The binder covered a helical surface of a 14-3-3 domain-containing protein from Euphyllophyta, with charged, polar and hydrophobic side chains all within its reach.

Target sequence: MASSTKERENFVYTAKLAEQAERYEEMVDAMKNVAKLNVELTVEERNLLSVGYKNVVGARRASWRILSSIEQKEESKGNDVSVKRIKEYRNKVESELSNICTDIMTVIDEHLIPSCSGGEPSVFFYKMKGDYYRYLAEFKSGDERKEAADQSMKAYQVFFYLFVCFEAS

Starting binder, a nanobody (VHH): QVQLVESGGGLVQAGGSLRLSCGASGTTPIGLLMGWYRQASGKQRELVASILLLGKTFYADSVKGRFTISRDNAKNTVYLQMNSLKPEDTAVYYCKAGAVEDSEIAEYWGQGTQVTVSS

Co-folded model of the target and the binder:
Amino acid sequence: MASSTKERENFVYTAKLAEQAERYEEMVDAMKNVAKLNVELTVEERNLLSVGYKNVVGARRASWRILSSIEQKEESKGNDVSVKRIKEYRNKVESELSNICTDIMTVIDEHLIPSCSGGEPSVFFYKMKGDYYRYLAEFKSGDERKEAADQSMKAYQVFFYLFVCFEAS
Amino acid sequence: QVQLVESGGGLVQAGGSLRLSCGASGTTPIGLLMGWYRQASGKQRELVASILLLGKTFYADSVKGRFTISRDNAKNTVYLQMNSLKPEDTAVYYCKAGAVEDSEIAEYWGQGTQVTVSS
Repeated sequence: MASSTKERENFVYTAKLAEQAERYEEMVDAMKNVAKLNVELTVEERNLLSVGYKNVVGARRASWRILSSIEQKEESKGNDVSVKRIKEYRNKVESELSNICTDIMTVIDEHLIPSCSGGEPSVFFYKMKGDYYRYLAEFKSGDERKEAADQSMKAYQVFFYLFVCFEAS
Repeated sequence: QVQLVESGGGLVQAGGSLRLSCGASGTTPIGLLMGWYRQASGKQRELVASILLLGKTFYADSVKGRFTISRDNAKNTVYLQMNSLKPEDTAVYYCKAGAVEDSEIAEYWGQGTQVTVSS
């Protein structure tokens, strides 16, 4: 108990330092270690987790948009060799995006929602699921895009359902 | 700049009906939650009815069986059919939409439409 509490405090401190140092992958790693303790997160801890993942995914979303723009420009010029190289790089970024989104959704499903006592904390995580499924839909295509968009909508519906339940009570 | 616009309010005799409509001006994210609130003179604003994107509805006890909320998702429009109106339904009726923009919860309100029920 005391060891777990000290361990948790060390992870939270590491996450705060990582945020100040703009080392967001390490920030995320620290907060995942807190989540893996299977305890209900405080407001501060939920915000640290969210900020960490938002920055990690945000960097890749920005890269994806840049590479997609460059790809379209080179394609319009008929530069087939460049298009192929850009596409390979964009595919690498898309793989990183998929891993980040799957990672946070797994952490939510396996550690965070099960550790909620109910109510408000779970609302936060359903909103997050909505967001990360929406990010998947930004670069996925065909059936995968449709599935990601549907899952995003379902998660946001759970979020708003819970919100209305609180407002009505 | 997004604004919700209510229409369909007015003066009606007790027992009558009105249909309120609410649509968006400009470009508006689709409302994942849409609803109607009302505020009678000197009272707090209260929820009347709400509807989720996929159709789940909620009603205040005071309007159950008399009011029906519906939505047209293609038009991002919400409707309130008000039947068997009573003088106590007199209020300004406000439209509300809840959405997510850039991972932020966004809340939009209309300016309100007056409903007056005379006995």

All structures and binding effects here came from computation rather than measurement. Nanobody residues are numbered sequentially along the chain, and every change was made in the binder. Each mutant was built on the reference, meaning the best design so far, and compared with it. The first reference was the starting nanobody, which the model could not place reliably on the target.

L33Y/D102F appeared detrimental to predicted binding. It put aromatic rings in place of a CDR1 leucine and a CDR3 aspartate. The mutant had no dependable placement either, so no contact could explain the drop.

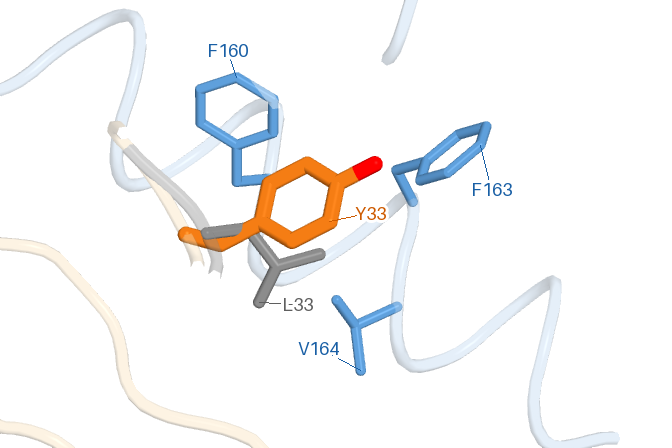
L33Y near target F160, F163 and V164, with the old side chain gray, the new one orange and target residues blue. Here and below, any dashes link polar atoms that lie close in one sampled model; some don't hold up in repeat predictions, and the text doesn't count them.

For L33G/F58L, the computed verdict was an impaired binder. The CDR1 side chain was removed and a CDR2 ring became a leucine. Both changes reduced hydrophobic surface, but the binding mode remained uncertain.

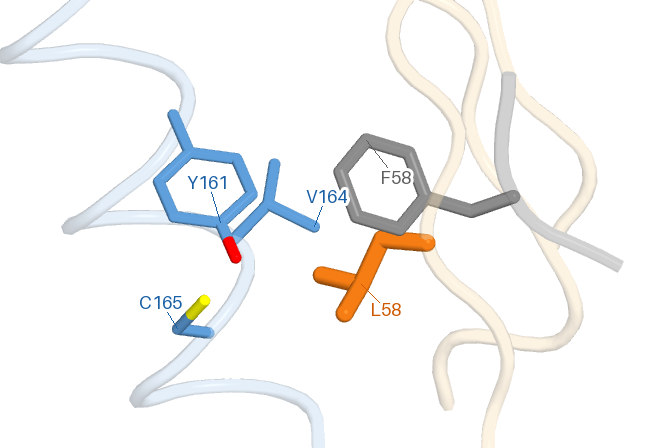
F58L near target Y161, V164 and C165.

By the model's reckoning, L32W/L53N was a weaker binder than the reference. One leucine, in CDR1, became a bulky indole and another, in CDR2, a polar amide. Without a settled pose, their effects could not be traced.

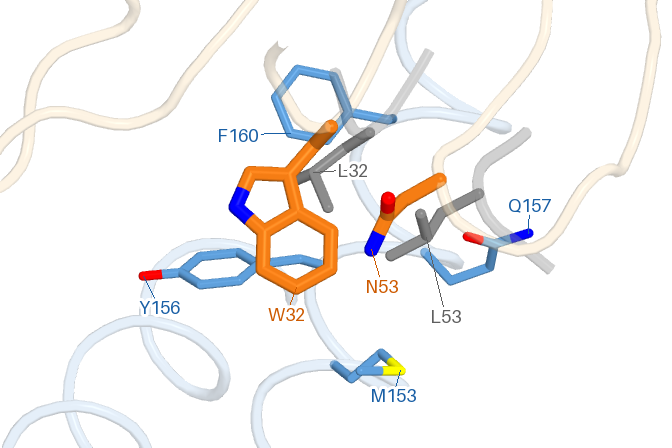
L32W/L53N near target M153, Y156, Q157 and F160.

When L53A/L54Q was modeled, it appeared to impair binding. Neighboring CDR2 leucines gave way to a small residue and a polar one. Losing nonpolar surface may have mattered, though there were no trustworthy contacts to check.

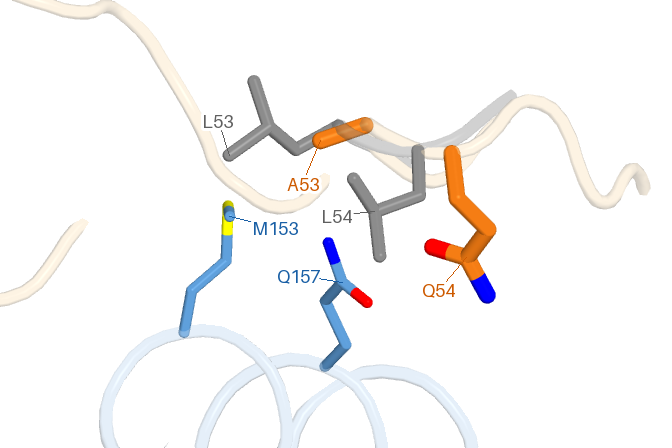
L53A/L54Q near target M153 and Q157.

With L33E/F58E in place, the nanobody was expected to bind worse. Hydrophobic residues in CDR1 and CDR2 became carboxylates, which are costly to bury. The complex was again unresolved, and the starting sequence remained the reference.

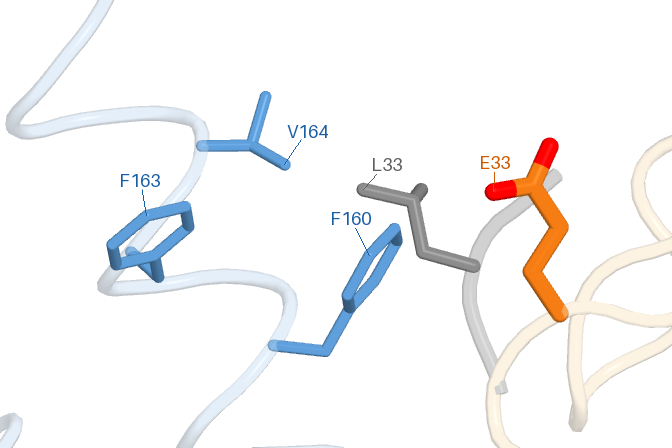
L33E near target F160, F163 and V164.

Predicted affinity after S50N/F58Y stood below that of the reference. These CDR2 changes enlarged a polar side chain and added a hydroxyl to a ring, without yielding an interface that could be interpreted.

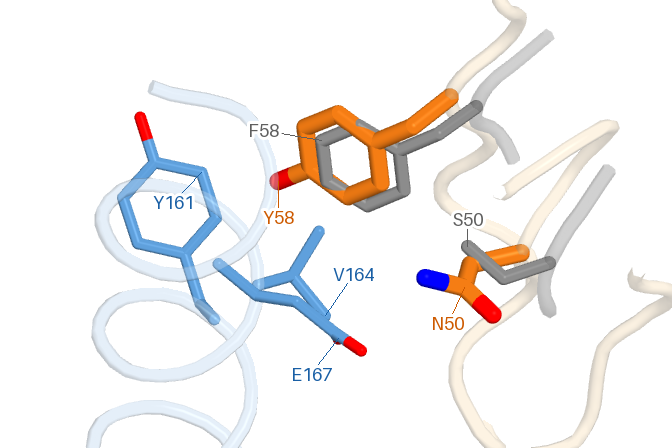
S50N/F58Y near target Y161, V164 and E167.

L53Y/K56R appeared beneficial to predicted binding and became the reference. The nanobody now had a credible pose. In CDR2, Y53 lay against target M153 and made a backbone hydrogen bond to target Q157, while R56 both packed against and hydrogen-bonded to target Y161. An aromatic ring pairs well with methionine, and arginine's flat guanidinium can lie along a tyrosine while donating hydrogen bonds. Either or both may have anchored the loop.

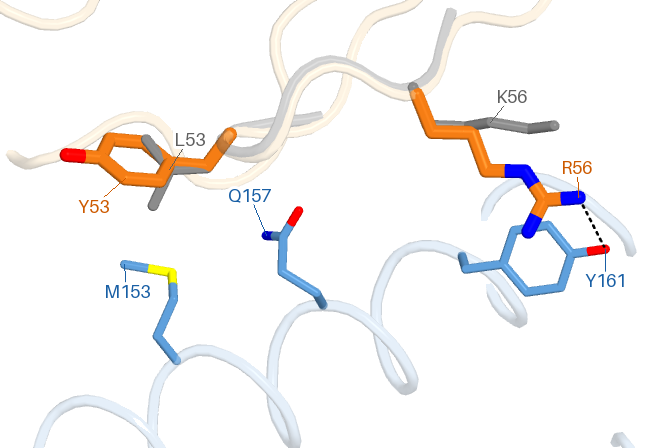
L53Y/K56R with target M153, Q157 and Y161.

For V100I, the computed verdict was an improved binder, and the change was kept. This CDR3 position touched target Y156 and F160 both before and after, so the extra methylene probably filled the space beside those rings more snugly. The gain came even though binder I105 lost its contact with target K127.

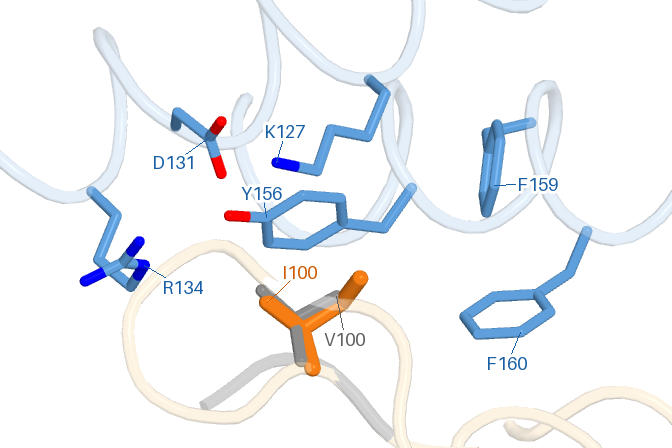
V100I with target Y156 and F160, alongside K127, D131, R134 and F159.

The model rated F58V/S103D a stronger binder than the reference, and both changes were carried forward. In CDR2, F58 had rested on target V164, whereas the smaller valine reached Y161 as well. In CDR3, S103 had hydrogen-bonded to target R134 and Y135, with a backbone bond to K127. Aspartate kept the K127 and Y135 bonds, packed against Y135 and formed salt bridges with target R61 and R134. The basic surroundings plausibly outweighed repulsion from nearby target D131, although the benefit could not be divided between the two changes.

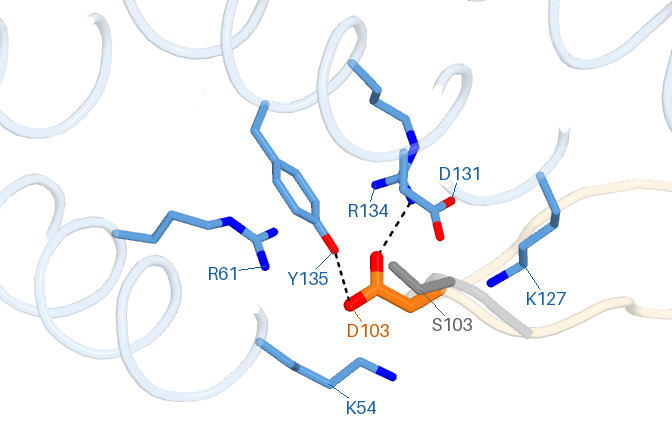
S103D among target K54, R61, K127, D131, R134 and Y135.

Modeling I100F/D103E suggested severely impaired binding. Both CDR3 side chains grew. F100 still met target Y156 but lost F160. E103 retained the salt bridge to target R61, gave up K127, R134 and Y135, and came close to the like charge of target E138. New packing by binder S50 on target V164, and by binder I105 on target K127 and F160, did not compensate. One or both replacements were probably too large for their sites.

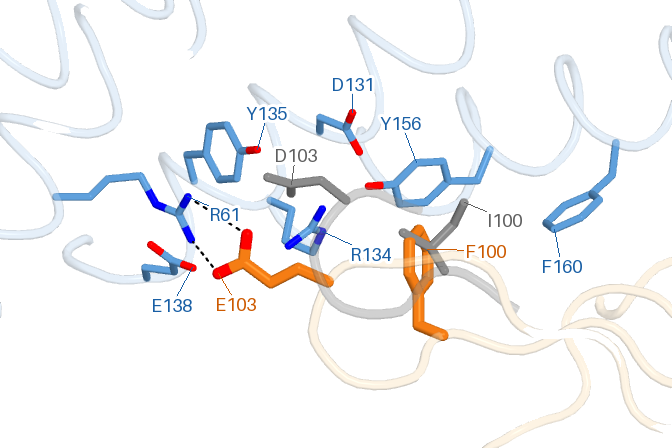
I100F/D103E with target R61, D131, R134, Y135, E138, Y156 and F160.

With L52R/K96D in place, the nanobody was expected to bind far worse, and it no longer had a reliable pose. L52 in CDR2 had nestled against target F160 and Y161, while K96 in CDR3 had only grazed target E167. Putting a charge into the aromatic contact was a likely cause, but an aspartate near E167 could also have contributed.

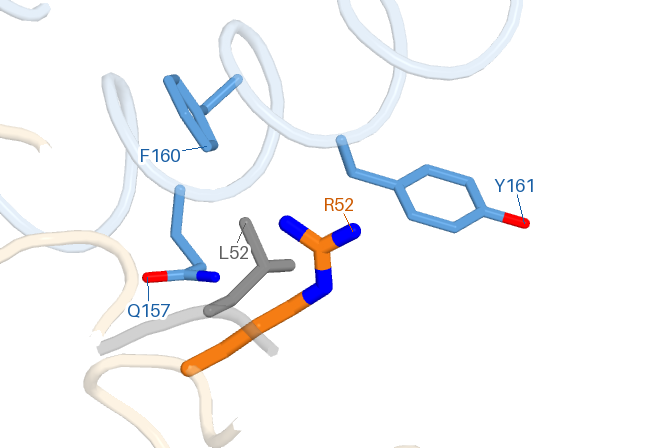
L52R with target Q157, F160 and Y161.

Predicted affinity after L54G/I105V stood about level with that of the reference, which was retained. In CDR2, glycine gave up the leucine's packing on target M153 and Q157 but preserved the backbone hydrogen bond to Q157. Binder L32 and Y53 lost their own backbone bonds to that glutamine. In CDR3, V105 touched target F159 and F160, where isoleucine had touched only F159, and binder D103 gained packing and a salt bridge with target K54. Losses and gains may have canceled.

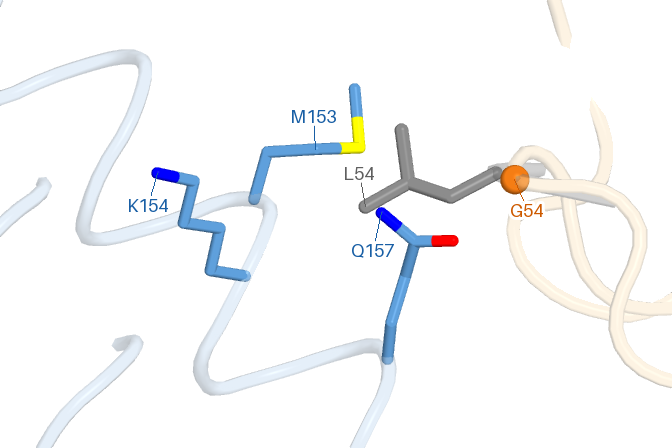
L54G with target M153, K154 and Q157.

G98S/I105V appeared beneficial to predicted binding and gave a new reference. G98 in CDR3 had scarcely reached target F160, whereas serine packed against it. V105 again spanned target F159 and F160, this time with binder L54 intact. Both changes drew CDR3 into closer contact with F160, a plausible source of the gain, though neither was tested alone.

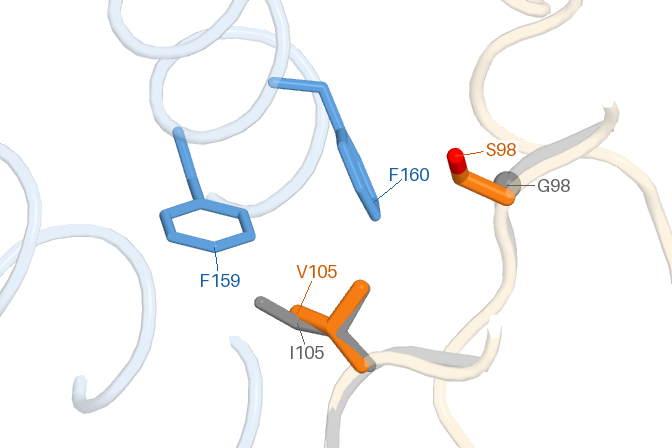
G98S/I105V with target F159 and F160.

For L52K/I100L, the computed verdict was a badly impaired binder that could not be placed with confidence. Binder L52 had contacted target Q157, F160 and Y161, and binder I100 had contacted target Y156 and F160. As with arginine earlier, a positive charge at 52 accompanied loss of the pose, suggesting that this site needed a nonpolar residue. Leucine's different branching at 100 may have added to the damage.

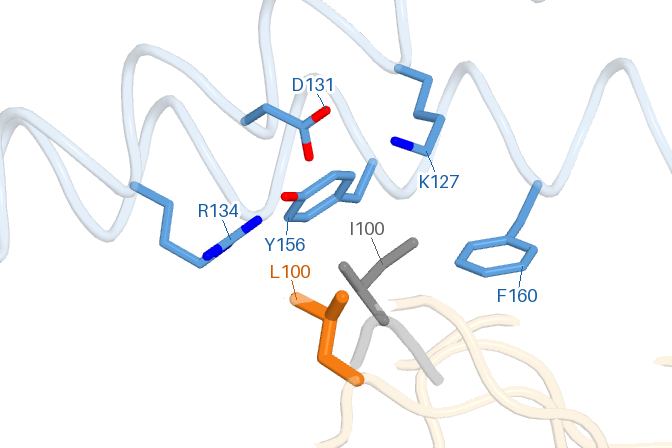
I100L laid onto the earlier design's pose, with target K127, D131, R134, Y156 and F160.

By the model's reckoning, L33D/L54T was a much weaker binder than the reference. In CDR1, D33 stayed against target F160 and added a hydrogen bond to Q157, but this set a carboxylate beside a hydrophobic ring. In CDR2, T54 still touched target Q157 but lost M153 and the backbone bond. Binder L32 also lost target M153, Y156 and its backbone bond to Q157. Binder L47, S50 and V58 gained contacts with target E167, V164 and C165 respectively, suggesting a shift along the helix. Since a mutant with glycine at 54 had been tolerated, the aspartate was the likelier cause, though it was not isolated.

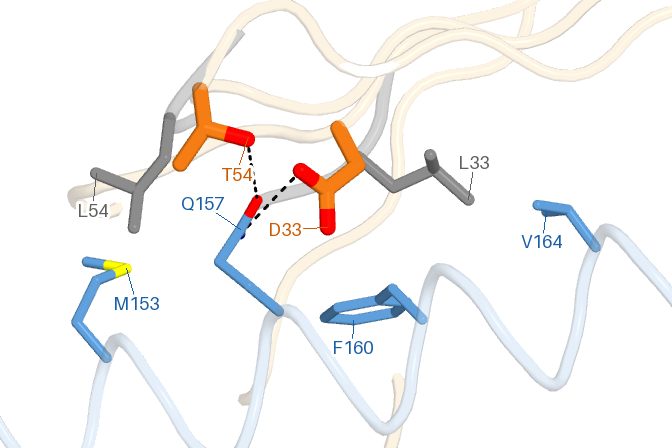
L33D/L54T with target M153, Q157, F160 and V164.

The best design overall carried L53Y/K56R/F58V/G98S/V100I/S103D/I105V. It had a confidently modeled interface and was predicted to bind far better than the starting nanobody.

Final sequence: QVQLVESGGGLVQAGGSLRLSCGASGTTPIGLLMGWYRQASGKQRELVASILYLGRTVYADSVKGRFTISRDNAKNTVYLQMNSLKPEDTAVYYCKASAIEDDEVAEYWGQGTQVTVSS

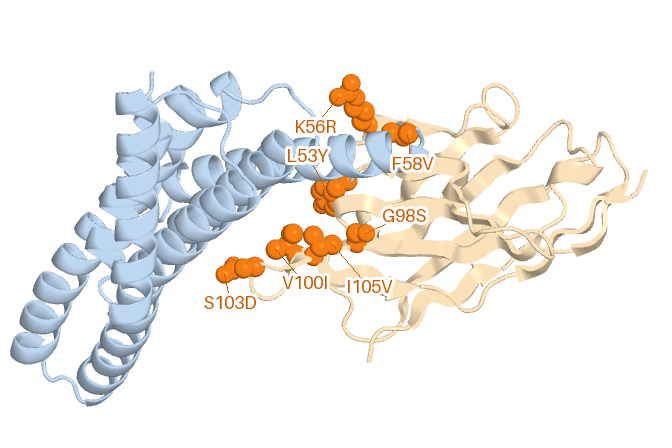
The final complex, with the target pale blue, the binder pale orange and side chains that differ from the start as orange spheres.

The predictions favored close, largely nonpolar packing along the target helix from M153 to A168. Target F160 was the center, surrounded by binder L32, L33, L52, S98, I100 and V105. Leucine was best retained at 32, 33 and 52, isoleucine beat valine at 100, and compact side chains suited 98 and 105. Around this core, the favored design set binder Y53 and L54 against target M153, and R56 and V58 against target Y161. Target Q157 made backbone hydrogen bonds with binder 32, 53 and 54. From the framework, Y37 hydrogen-bonded to target E167 and L47 covered V164 and A168, though neither was varied.

At the polar site formed by target K127, R134 and Y135, the predictions favored a short acidic side chain, aspartate, at binder 103. They argued against charges at binder 33 or 52, phenylalanine or leucine at 100, and glutamate at 103, with the caveat that each of these was tried only alongside another change.